# An antibody interface on a Methylorubrum DUF6894 protein

A histidine sits on a β-strand beside a short glycine- and proline-rich loop in the target, a DUF6894 domain-containing protein from Methylorubrum. An antibody Fv is modelled against this surface and the neighbouring strands and helices. All structures and changes in affinity here come from computation, not experiment.

Target sequence: MPRYFFHLHYGPGKRAPDPEGEILPGPEAVRSHALAAARGLVAQTRSDAVRDWFVCAFEVVDEAGTPVLTVPFGDILPDQGD

Starting antibody: VH: QVQLLESGAELARPGASVKLSCKASGYTFTLFKIQWVRQRPGQGLEWIGAIQPADGSTRYSQKFKGKATLTADTSSSTASMQLSSLASEDSAVYYCARDTIFSSYWGQGTSVTVSS VL: DIQMTQSPSSLSASLGGKVTITCKANQDIKGLLAWYQHKPGKGPRLLIYYATDLKSGISSRFSGSGSGRDYSFSISNLEPEDAATYYCLQRYSKRLTFGGGTKLEIK

Folding the sequences together gives this model.
Amino acid sequence: MPRYFFHLHYGPGKRAPDPEGEILPGPEAVRSHALAAARGLVAQTRSDAVRDWFVCAFEVVDEAGTPVLTVPFGDILPDQGD
Amino acid sequence: QVQLLESGAELARPGASVKLSCKASGYTFTLFKIQWVRQRPGQGLEWIGAIQPADGSTRYSQKFKGKATLTADTSSSTASMQLSSLASEDSAVYYCARDTIFSSYWGQGTSVTVSS
Amino acid sequence: DIQMTQSPSSLSASLGGKVTITCKANQDIKGLLAWYQHKPGKGPRLLIYYATDLKSGISSRFSGSGSGRDYSFSISNLEPEDAATYYCLQRYSKRLTFGGGTKLEIK
Repeated sequence: MPRYFFHLHYGPGKRAPDPEGEILPGPEAVRSHALAAARGLVAQTRSDAVRDWFVCAFEVVDEAGTPVLTVPFGDILPDQGD
Repeated sequence: QVQLLESGAELARPGASVKLSCKASGYTFTLFKIQWVRQRPGQGLEWIGAIQPADGSTRYSQKFKGKATLTADTSSSTASMQLSSLASEDSAVYYCARDTIFSSYWGQGTSVTVSS
Repeated sequence: DIQMTQSPSSLSASLGGKVTITCKANQDIKGLLAWYQHKPGKGPRLLIYYATDLKSGISSRFSGSGSGRDYSFSISNLEPEDAATYYCLQRYSKRLTFGGGTKLEIK
């Protein structure tokens, strides 16, 4: 099964690389994992460096570094619609 | 390699509708939003809207609500934009893009000309 | 929709020089701003994201700065291939907004 790396970006010049990655069965599981991880980080409400989670995003890459998915943390909220 | 191939040039009369297509290849179509952008002659880039192919959810610029309708067909990896009630100010080049915070891939553009 | 005011609308500069372009948002966009280069006959090319972060493969002659509502973009040591139109784009809202663009000529 492929390995995917969930690099966190939490503002200008602010990155937290994922050094280990996750072995997941494919791209659909990658999106579900990214959204779950984003929800978990947002639920950790406290006075830390990430105070405005709207600026946060996961950049997900495979072992070759090829982008597979981008998840802005705003994607965890229901849309108000257009 | 990521490629977005847009449909060919359109000539339309005022009041008509056209449907532009954008066929994606080289990546998993359902994992990335498709943005639509236009450029009128001598003008800058205008964002029209975006679609998430996984669930069909859309977001539109307020200017283009009622003008543009975005759809996606996952079986053919094709995003489409219908432009309705065409007027001369809708004459422009229309782009589709797989455009994210971190990376950007654009189609070649589709020219739409509205003339009477 | 968030309004982005980009200036100047055009400018001319000499080879080897430096130029600076600005974008101002009508609200705080928290650094969620990108800069694109657009040449005729090609799609726009992403240069900078998160206001300051250089896209991989893009020359360090390009730089971005700013926060809140006020953002700047600079090109140093100008080369002939830098002739293009440059745009800022805010990504703070799900409804994206380009600035009006800046046409750069190299003389």

Numbering runs sequentially along each chain, following no antibody scheme. Antibody residues are labelled heavy-chain or light-chain, and all others belong to the target. Each variant is built on and compared with the template, the best design so far.

## CDR-H3 and its surroundings

Heavy-chain T100D and S103Y, together with light-chain G31A, are expected to enhance affinity. In CDR-H3, heavy-chain Asp100 keeps the threonine's packing against Thr70 and adds a hydrogen bond, while heavy-chain Tyr103 reaches Glu59 and Pro67, which serine did not, and hydrogen-bonds to Glu59. Light-chain Ala31 turns a glancing contact with Pro12 into packing. Any of these could contribute, and all pass into the new template.

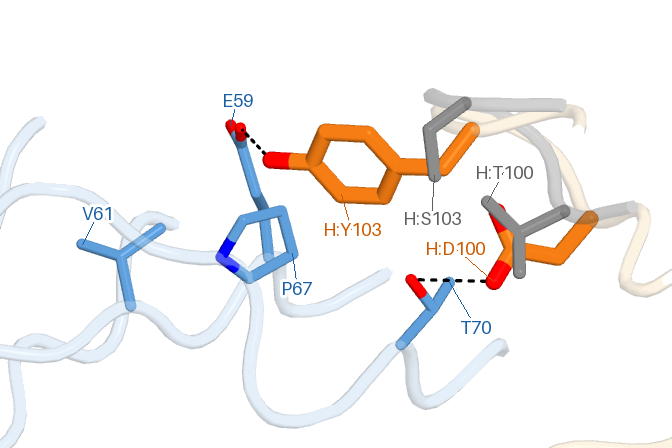
Heavy-chain S103Y and T100D near Glu59, Pro67 and Thr70, with old side chains gray, new ones orange and target residues blue. In every panel, a dashed line is a polar contact in that particular model; the text goes by what most predictions agree on, which may be fewer bonds.

Combining heavy-chain R59K and Y103F with light-chain Y50S is expected to reduce affinity sharply. No reliable pose emerges. In the template, heavy-chain Arg59 pairs with Asp79, heavy-chain Tyr103 bonds to Glu59, and light-chain Tyr50 covers His9, Gly11, Pro12 and Val55. Shortening the cation, removing a hydroxyl and deleting a ring could each be costly.

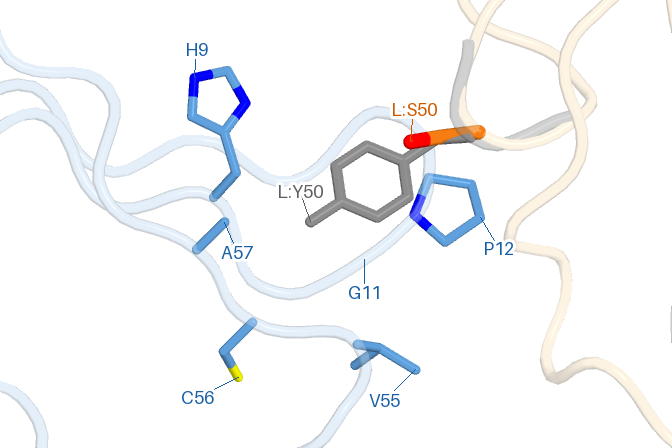
Light-chain Y50S, laid onto the template's pose, near His9, Pro12 and Val55.

A large drop in affinity is expected from heavy-chain R98D alone. The arginine only grazes Pro67, and aspartate makes no lasting contact, yet heavy-chain Asp100 loses its hydrogen bond to Thr70. The arginine may support CDR-H3 from its base, a role that a charge reversal would upset.

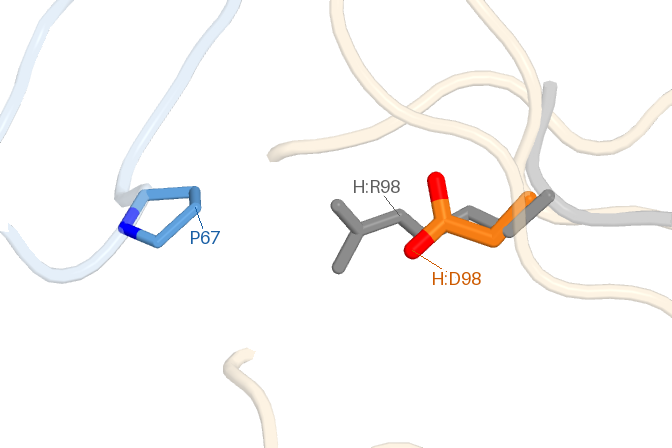
Heavy-chain R98D beside Pro67.

Heavy-chain T58M with D100K is also expected to reduce affinity greatly. The complex cannot be modelled with confidence. Heavy-chain Thr58 hardly meets Asp82, whereas heavy-chain Asp100 accepts a hydrogen bond from Thr70. A long, positive lysine may suit that spot poorly, though the methionine could share the blame.

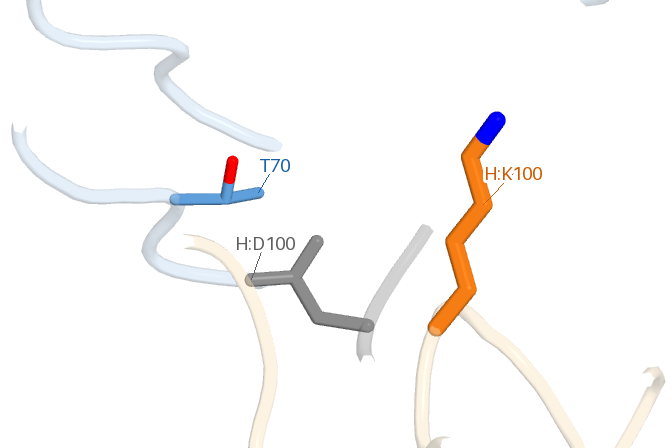
Heavy-chain D100K beside Thr70.

## The strands and the Pro12 loop

With heavy-chain F32Y and light-chain D53V and K94Q, affinity is expected to stay about the same. Heavy-chain Tyr32 retains the ring's packing on Val68 and Leu69 and adds hydrogen bonding to their backbone. Light-chain Val53 still meets Pro12 but cannot hydrogen-bond to Gly13, and light-chain Gln94 trades a salt bridge with Asp79 for a bond to the Gly74 backbone. Gains and losses may cancel, and the template stands.

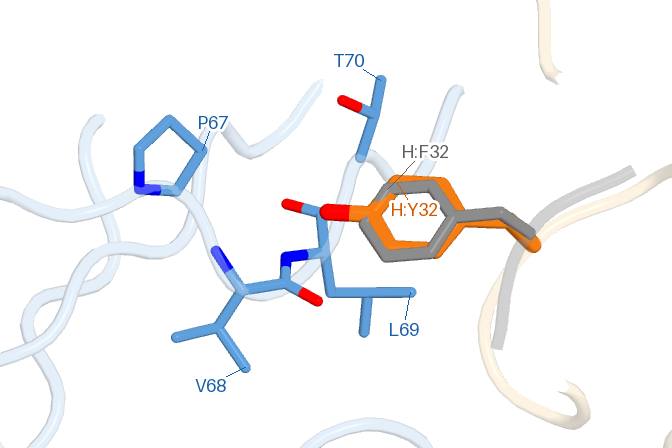
Heavy-chain F32Y near Val68 and Leu69.

The heavy-chain pair F32L and F102Y is expected to reduce affinity severely, and yields no dependable pose. The first swap removes the ring lying on Val68 and Leu69. The second adds a hydroxyl to the ring nestled among His9, Ala57, Glu59 and Thr70, where room may be scarce.

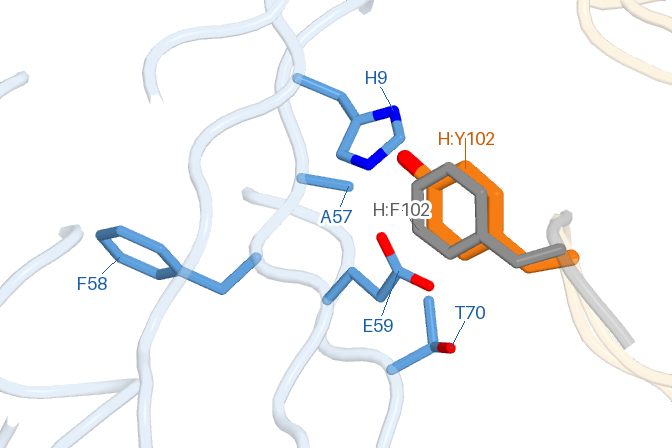
Heavy-chain F102Y among His9, Ala57, Glu59 and Thr70.

Heavy-chain F102M plus light-chain Y92P likewise gives much lower expected affinity. Methionine reaches His9, Glu59 and Thr70 but misses Ala57, suggesting that a flexible chain fills this space less well than a flat ring. Proline gives up a faint contact with Phe54 and may also distort CDR-L3.

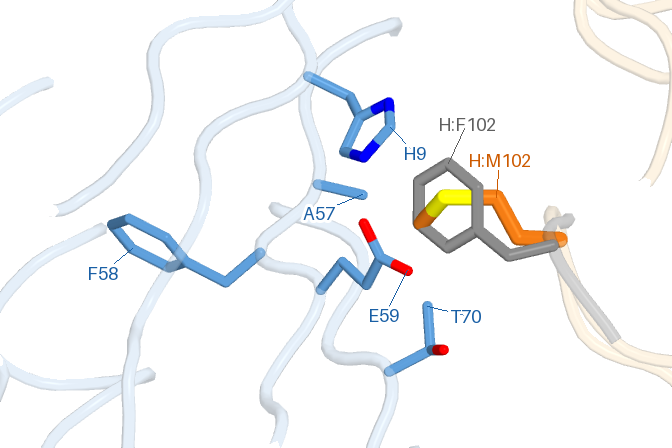
Heavy-chain F102M near His9, Ala57, Glu59 and Thr70.

On its own, light-chain Y50R is expected to reduce affinity. Arginine preserves the hydrogen bond to the Val55 backbone but loses the tyrosine's packing on His9, Gly11, Pro12 and Val55. The broad aromatic face therefore seems to supply something that the hydrogen bond cannot.

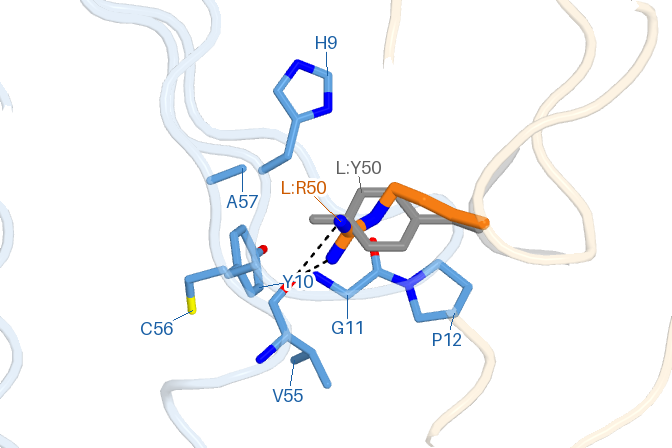
Light-chain Y50R near His9, Gly11, Pro12 and Val55.

The variant carrying heavy-chain T58S and light-chain D53E is expected to enhance affinity. Serine drops a marginal contact with Asp82, while glutamate, like aspartate, rests against Pro12 and bonds to the Gly13 backbone. Elsewhere, heavy-chain Asp55 gains a salt bridge with Arg31, and the heavy-chain framework releases Asp82. Both swaps join the template.

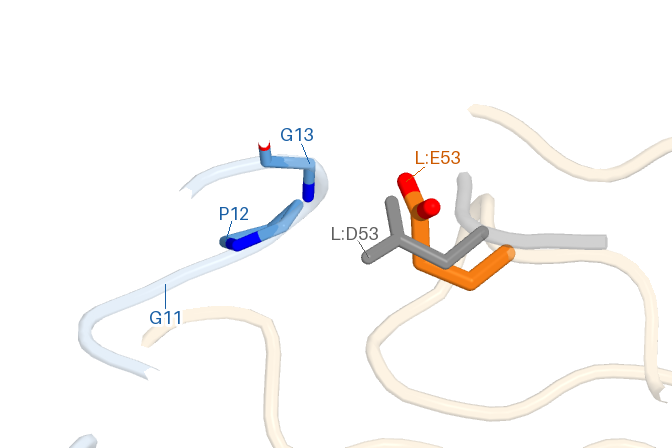
Light-chain D53E beside Gly11, Pro12 and Gly13.

Reversing one of them, with light-chain E53D, is expected to reduce affinity, which points to a benefit from the glutamate itself. The local contacts are unchanged and do not explain why. Heavy-chain Ala54 and Asp55 both lose Arg31, so the longer acid may let the whole Fv sit slightly differently.

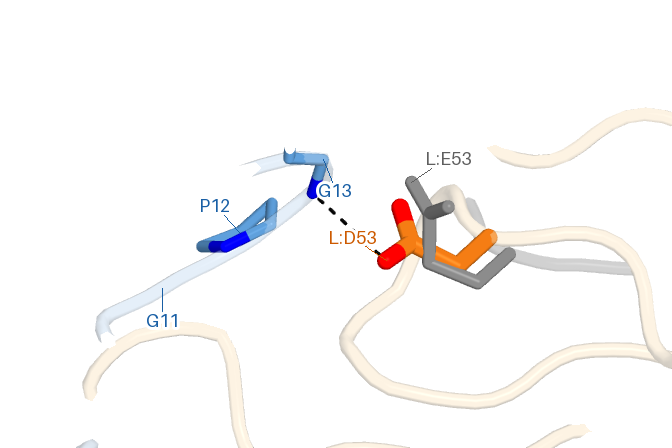
Light-chain E53D beside Gly11, Pro12 and Gly13.

## The Arg31 helix and the wider interface

Lower affinity is expected for heavy-chain A54Y in CDR-H2. Tyrosine leans on Arg31 as alanine did, but the salt bridge from heavy-chain Asp55 disappears, and new contacts with Asp82 evidently fail to compensate. The bulky ring may crowd this side of the helix.

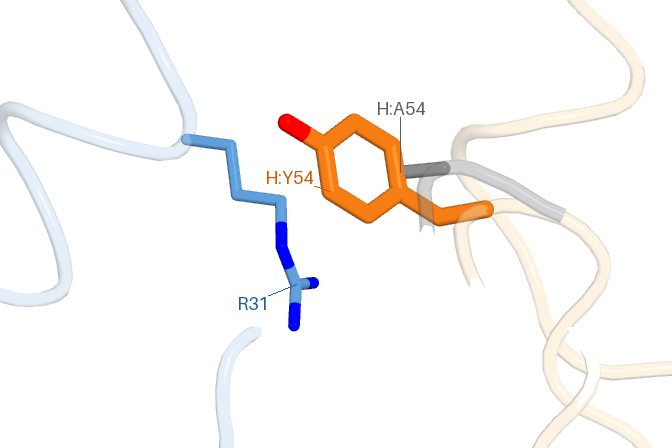
Heavy-chain A54Y beside Arg31.

Heavy-chain F32Y and Y103D, joined by light-chain K30R, are expected to reduce affinity substantially. Heavy-chain Tyr32 again bonds to the strand backbone, and light-chain Arg30 maintains the salt bridge with Asp52. Heavy-chain Asp103 loses Glu59 and only brushes Pro67. Repulsion from Glu59 is a plausible cause, although this swap is not tested alone.

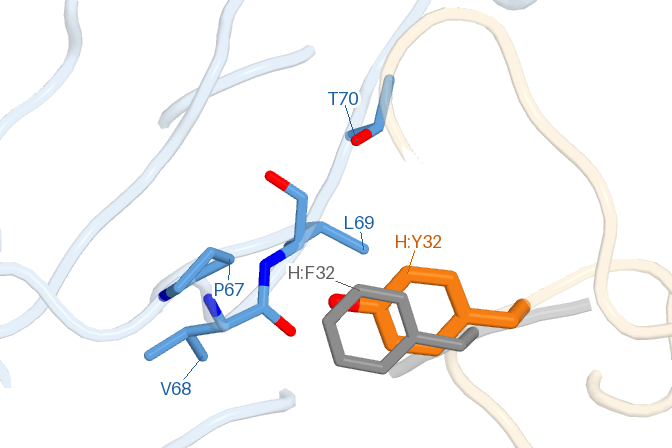
Heavy-chain F32Y near Pro67, Val68, Leu69 and Thr70.

For heavy-chain L31V, R59K and F102L together, expected affinity falls steeply. Valine keeps Pro27, Arg31 and Leu69 but exchanges Val68 for Glu28. Lysine bonds to the Gln80 backbone instead of pairing with Asp79. Leucine at heavy-chain position 102 misses Ala57, as methionine did, again hinting that the ring fits better.

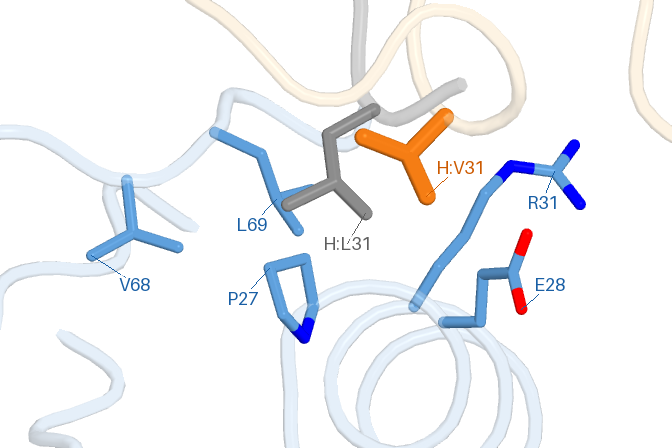
Heavy-chain L31V among Pro27, Glu28, Arg31, Val68 and Leu69.

The light-chain swaps Y50D, S93T and K94Y are expected to reduce affinity by a wide margin. Of the tyrosine's partners, the small, charged aspartate keeps only Pro12, in line with the packing lost with arginine. Light-chain position 93 remains out of contact, and light-chain Tyr94 turns the salt bridge with Asp79 into a hydrogen bond.

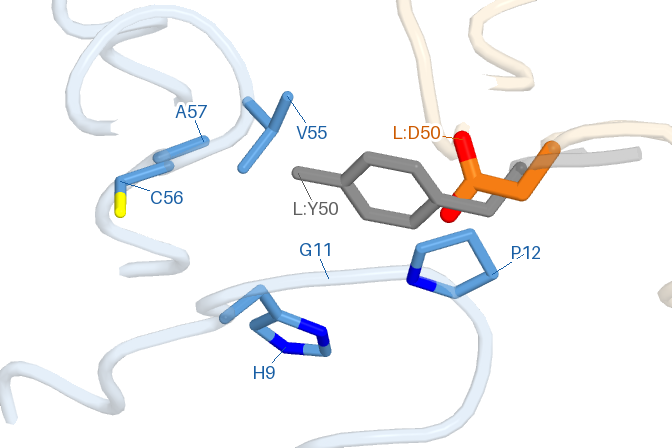
Light-chain Y50D near His9, Gly11, Pro12 and Val55.

Heavy-chain Y103Q is expected to leave affinity essentially unchanged. Glutamine still lies against Pro67 but loses all contact with Glu59. Neither the ring nor its hydrogen bond appears essential, so the trouble with aspartate may lie in its charge or short reach. The template keeps tyrosine.

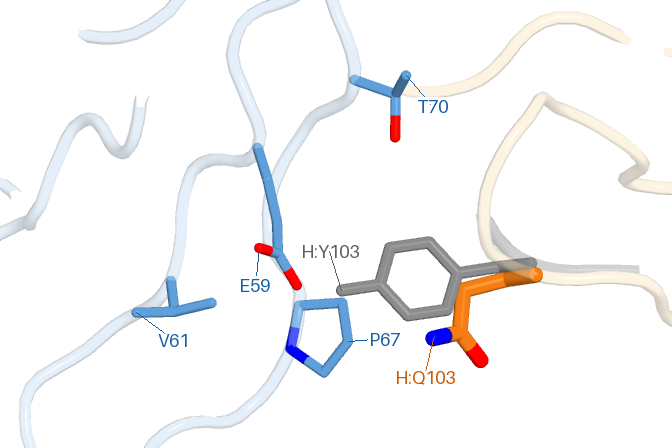
Heavy-chain Y103Q near Glu59 and Pro67.

Pairing heavy-chain L31F with light-chain R95D is expected to reduce affinity. Phenylalanine keeps Pro27, Val68 and Leu69 and exchanges Arg31 for Val30. Light-chain Asp95 loses the arginine's hydrogen bond to the Asp82 backbone, and its charge is a poor match for the target's acidic tail. Either swap could be responsible.

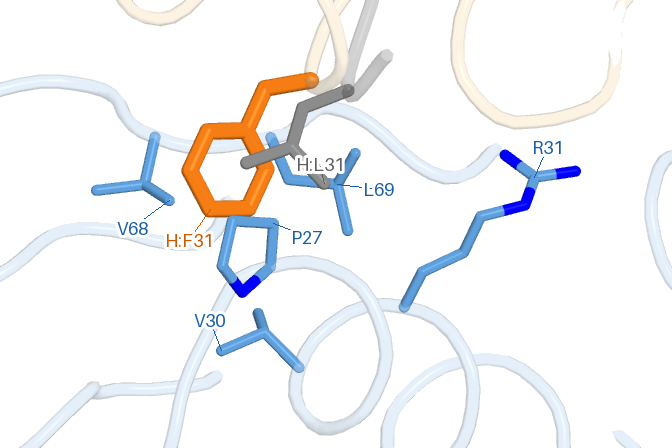
Heavy-chain L31F among Pro27, Val30, Arg31, Val68 and Leu69.

A major loss of affinity is expected when heavy-chain F102S accompanies light-chain T52M and E53L. The model finds no convincing pose. Serine removes the ring beside His9, leucine cannot make the side-chain hydrogen bond to Gly13, and methionine adds bulk where threonine skimmed Pro12. Their effects cannot be separated.

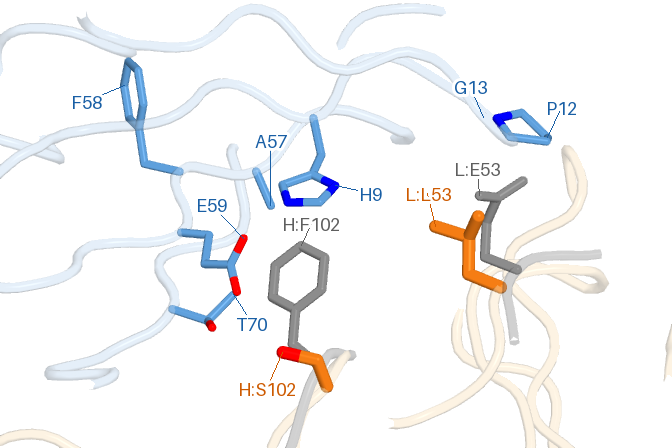
Heavy-chain F102S and light-chain E53L near His9, Pro12, Gly13 and Glu59.

Heavy-chain L31N is expected to enhance affinity. Leucine packed against Pro27, Arg31, Val68 and Leu69, whereas asparagine keeps only Leu69 and hydrogen-bonds to the Val68 backbone. An amide suits an exposed strand backbone, which may explain the gain. The salt bridge between heavy-chain Asp55 and Arg31 is lost, so it is evidently dispensable. This variant becomes the template.

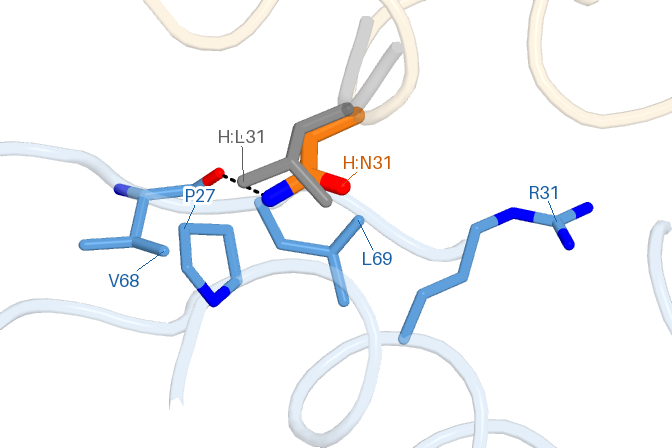
Heavy-chain L31N near Pro27, Arg31, Val68 and Leu69.

## What the target asks of a binder

The best design carries heavy-chain L31N, T58S, T100D and S103Y and light-chain G31A and D53E. Its interface is modelled with confidence, and its expected affinity is far above that of the starting antibody.

Final antibody: VH: QVQLLESGAELARPGASVKLSCKASGYTFTNFKIQWVRQRPGQGLEWIGAIQPADGSSRYSQKFKGKATLTADTSSSTASMQLSSLASEDSAVYYCARDDIFYSYWGQGTSVTVSS VL: DIQMTQSPSSLSASLGGKVTITCKANQDIKALLAWYQHKPGKGPRLLIYYATELKSGISSRFSGSGSGRDYSFSISNLEPEDAATYYCLQRYSKRLTFGGGTKLEIK

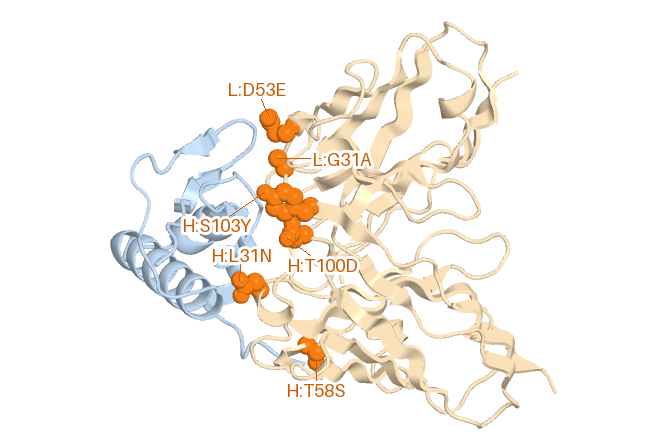
The final complex, with the target pale blue, the antibody pale orange and side chains that differ from the start shown as orange spheres.

The predictions favor aromatic rings around His9: light-chain Tyr50 across the Pro12 loop, and heavy-chain Phe102 against Ala57, Glu59 and Thr70. The case for tyrosine is firmer, since the phenylalanine is only ever replaced alongside other swaps.

Around these rings, they favor well-placed polar groups: heavy-chain Asn31 for the Val68 backbone, light-chain Glu53 for Gly13 and, less certainly, heavy-chain Asp100 for Thr70. Heavy-chain position 103 accepts tyrosine or glutamine, and heavy-chain position 32 appears to accommodate phenylalanine or tyrosine. Light-chain Lys30, heavy-chain Lys33 and light-chain Arg95 supply positive partners for Asp52, Asp75 and Asp82.

The predictions argue against losing either ring beside His9, placing tyrosine at heavy-chain position 54 or reversing the charge of heavy-chain Arg98. More tentatively, they discourage acids facing Glu59 or the acidic tail.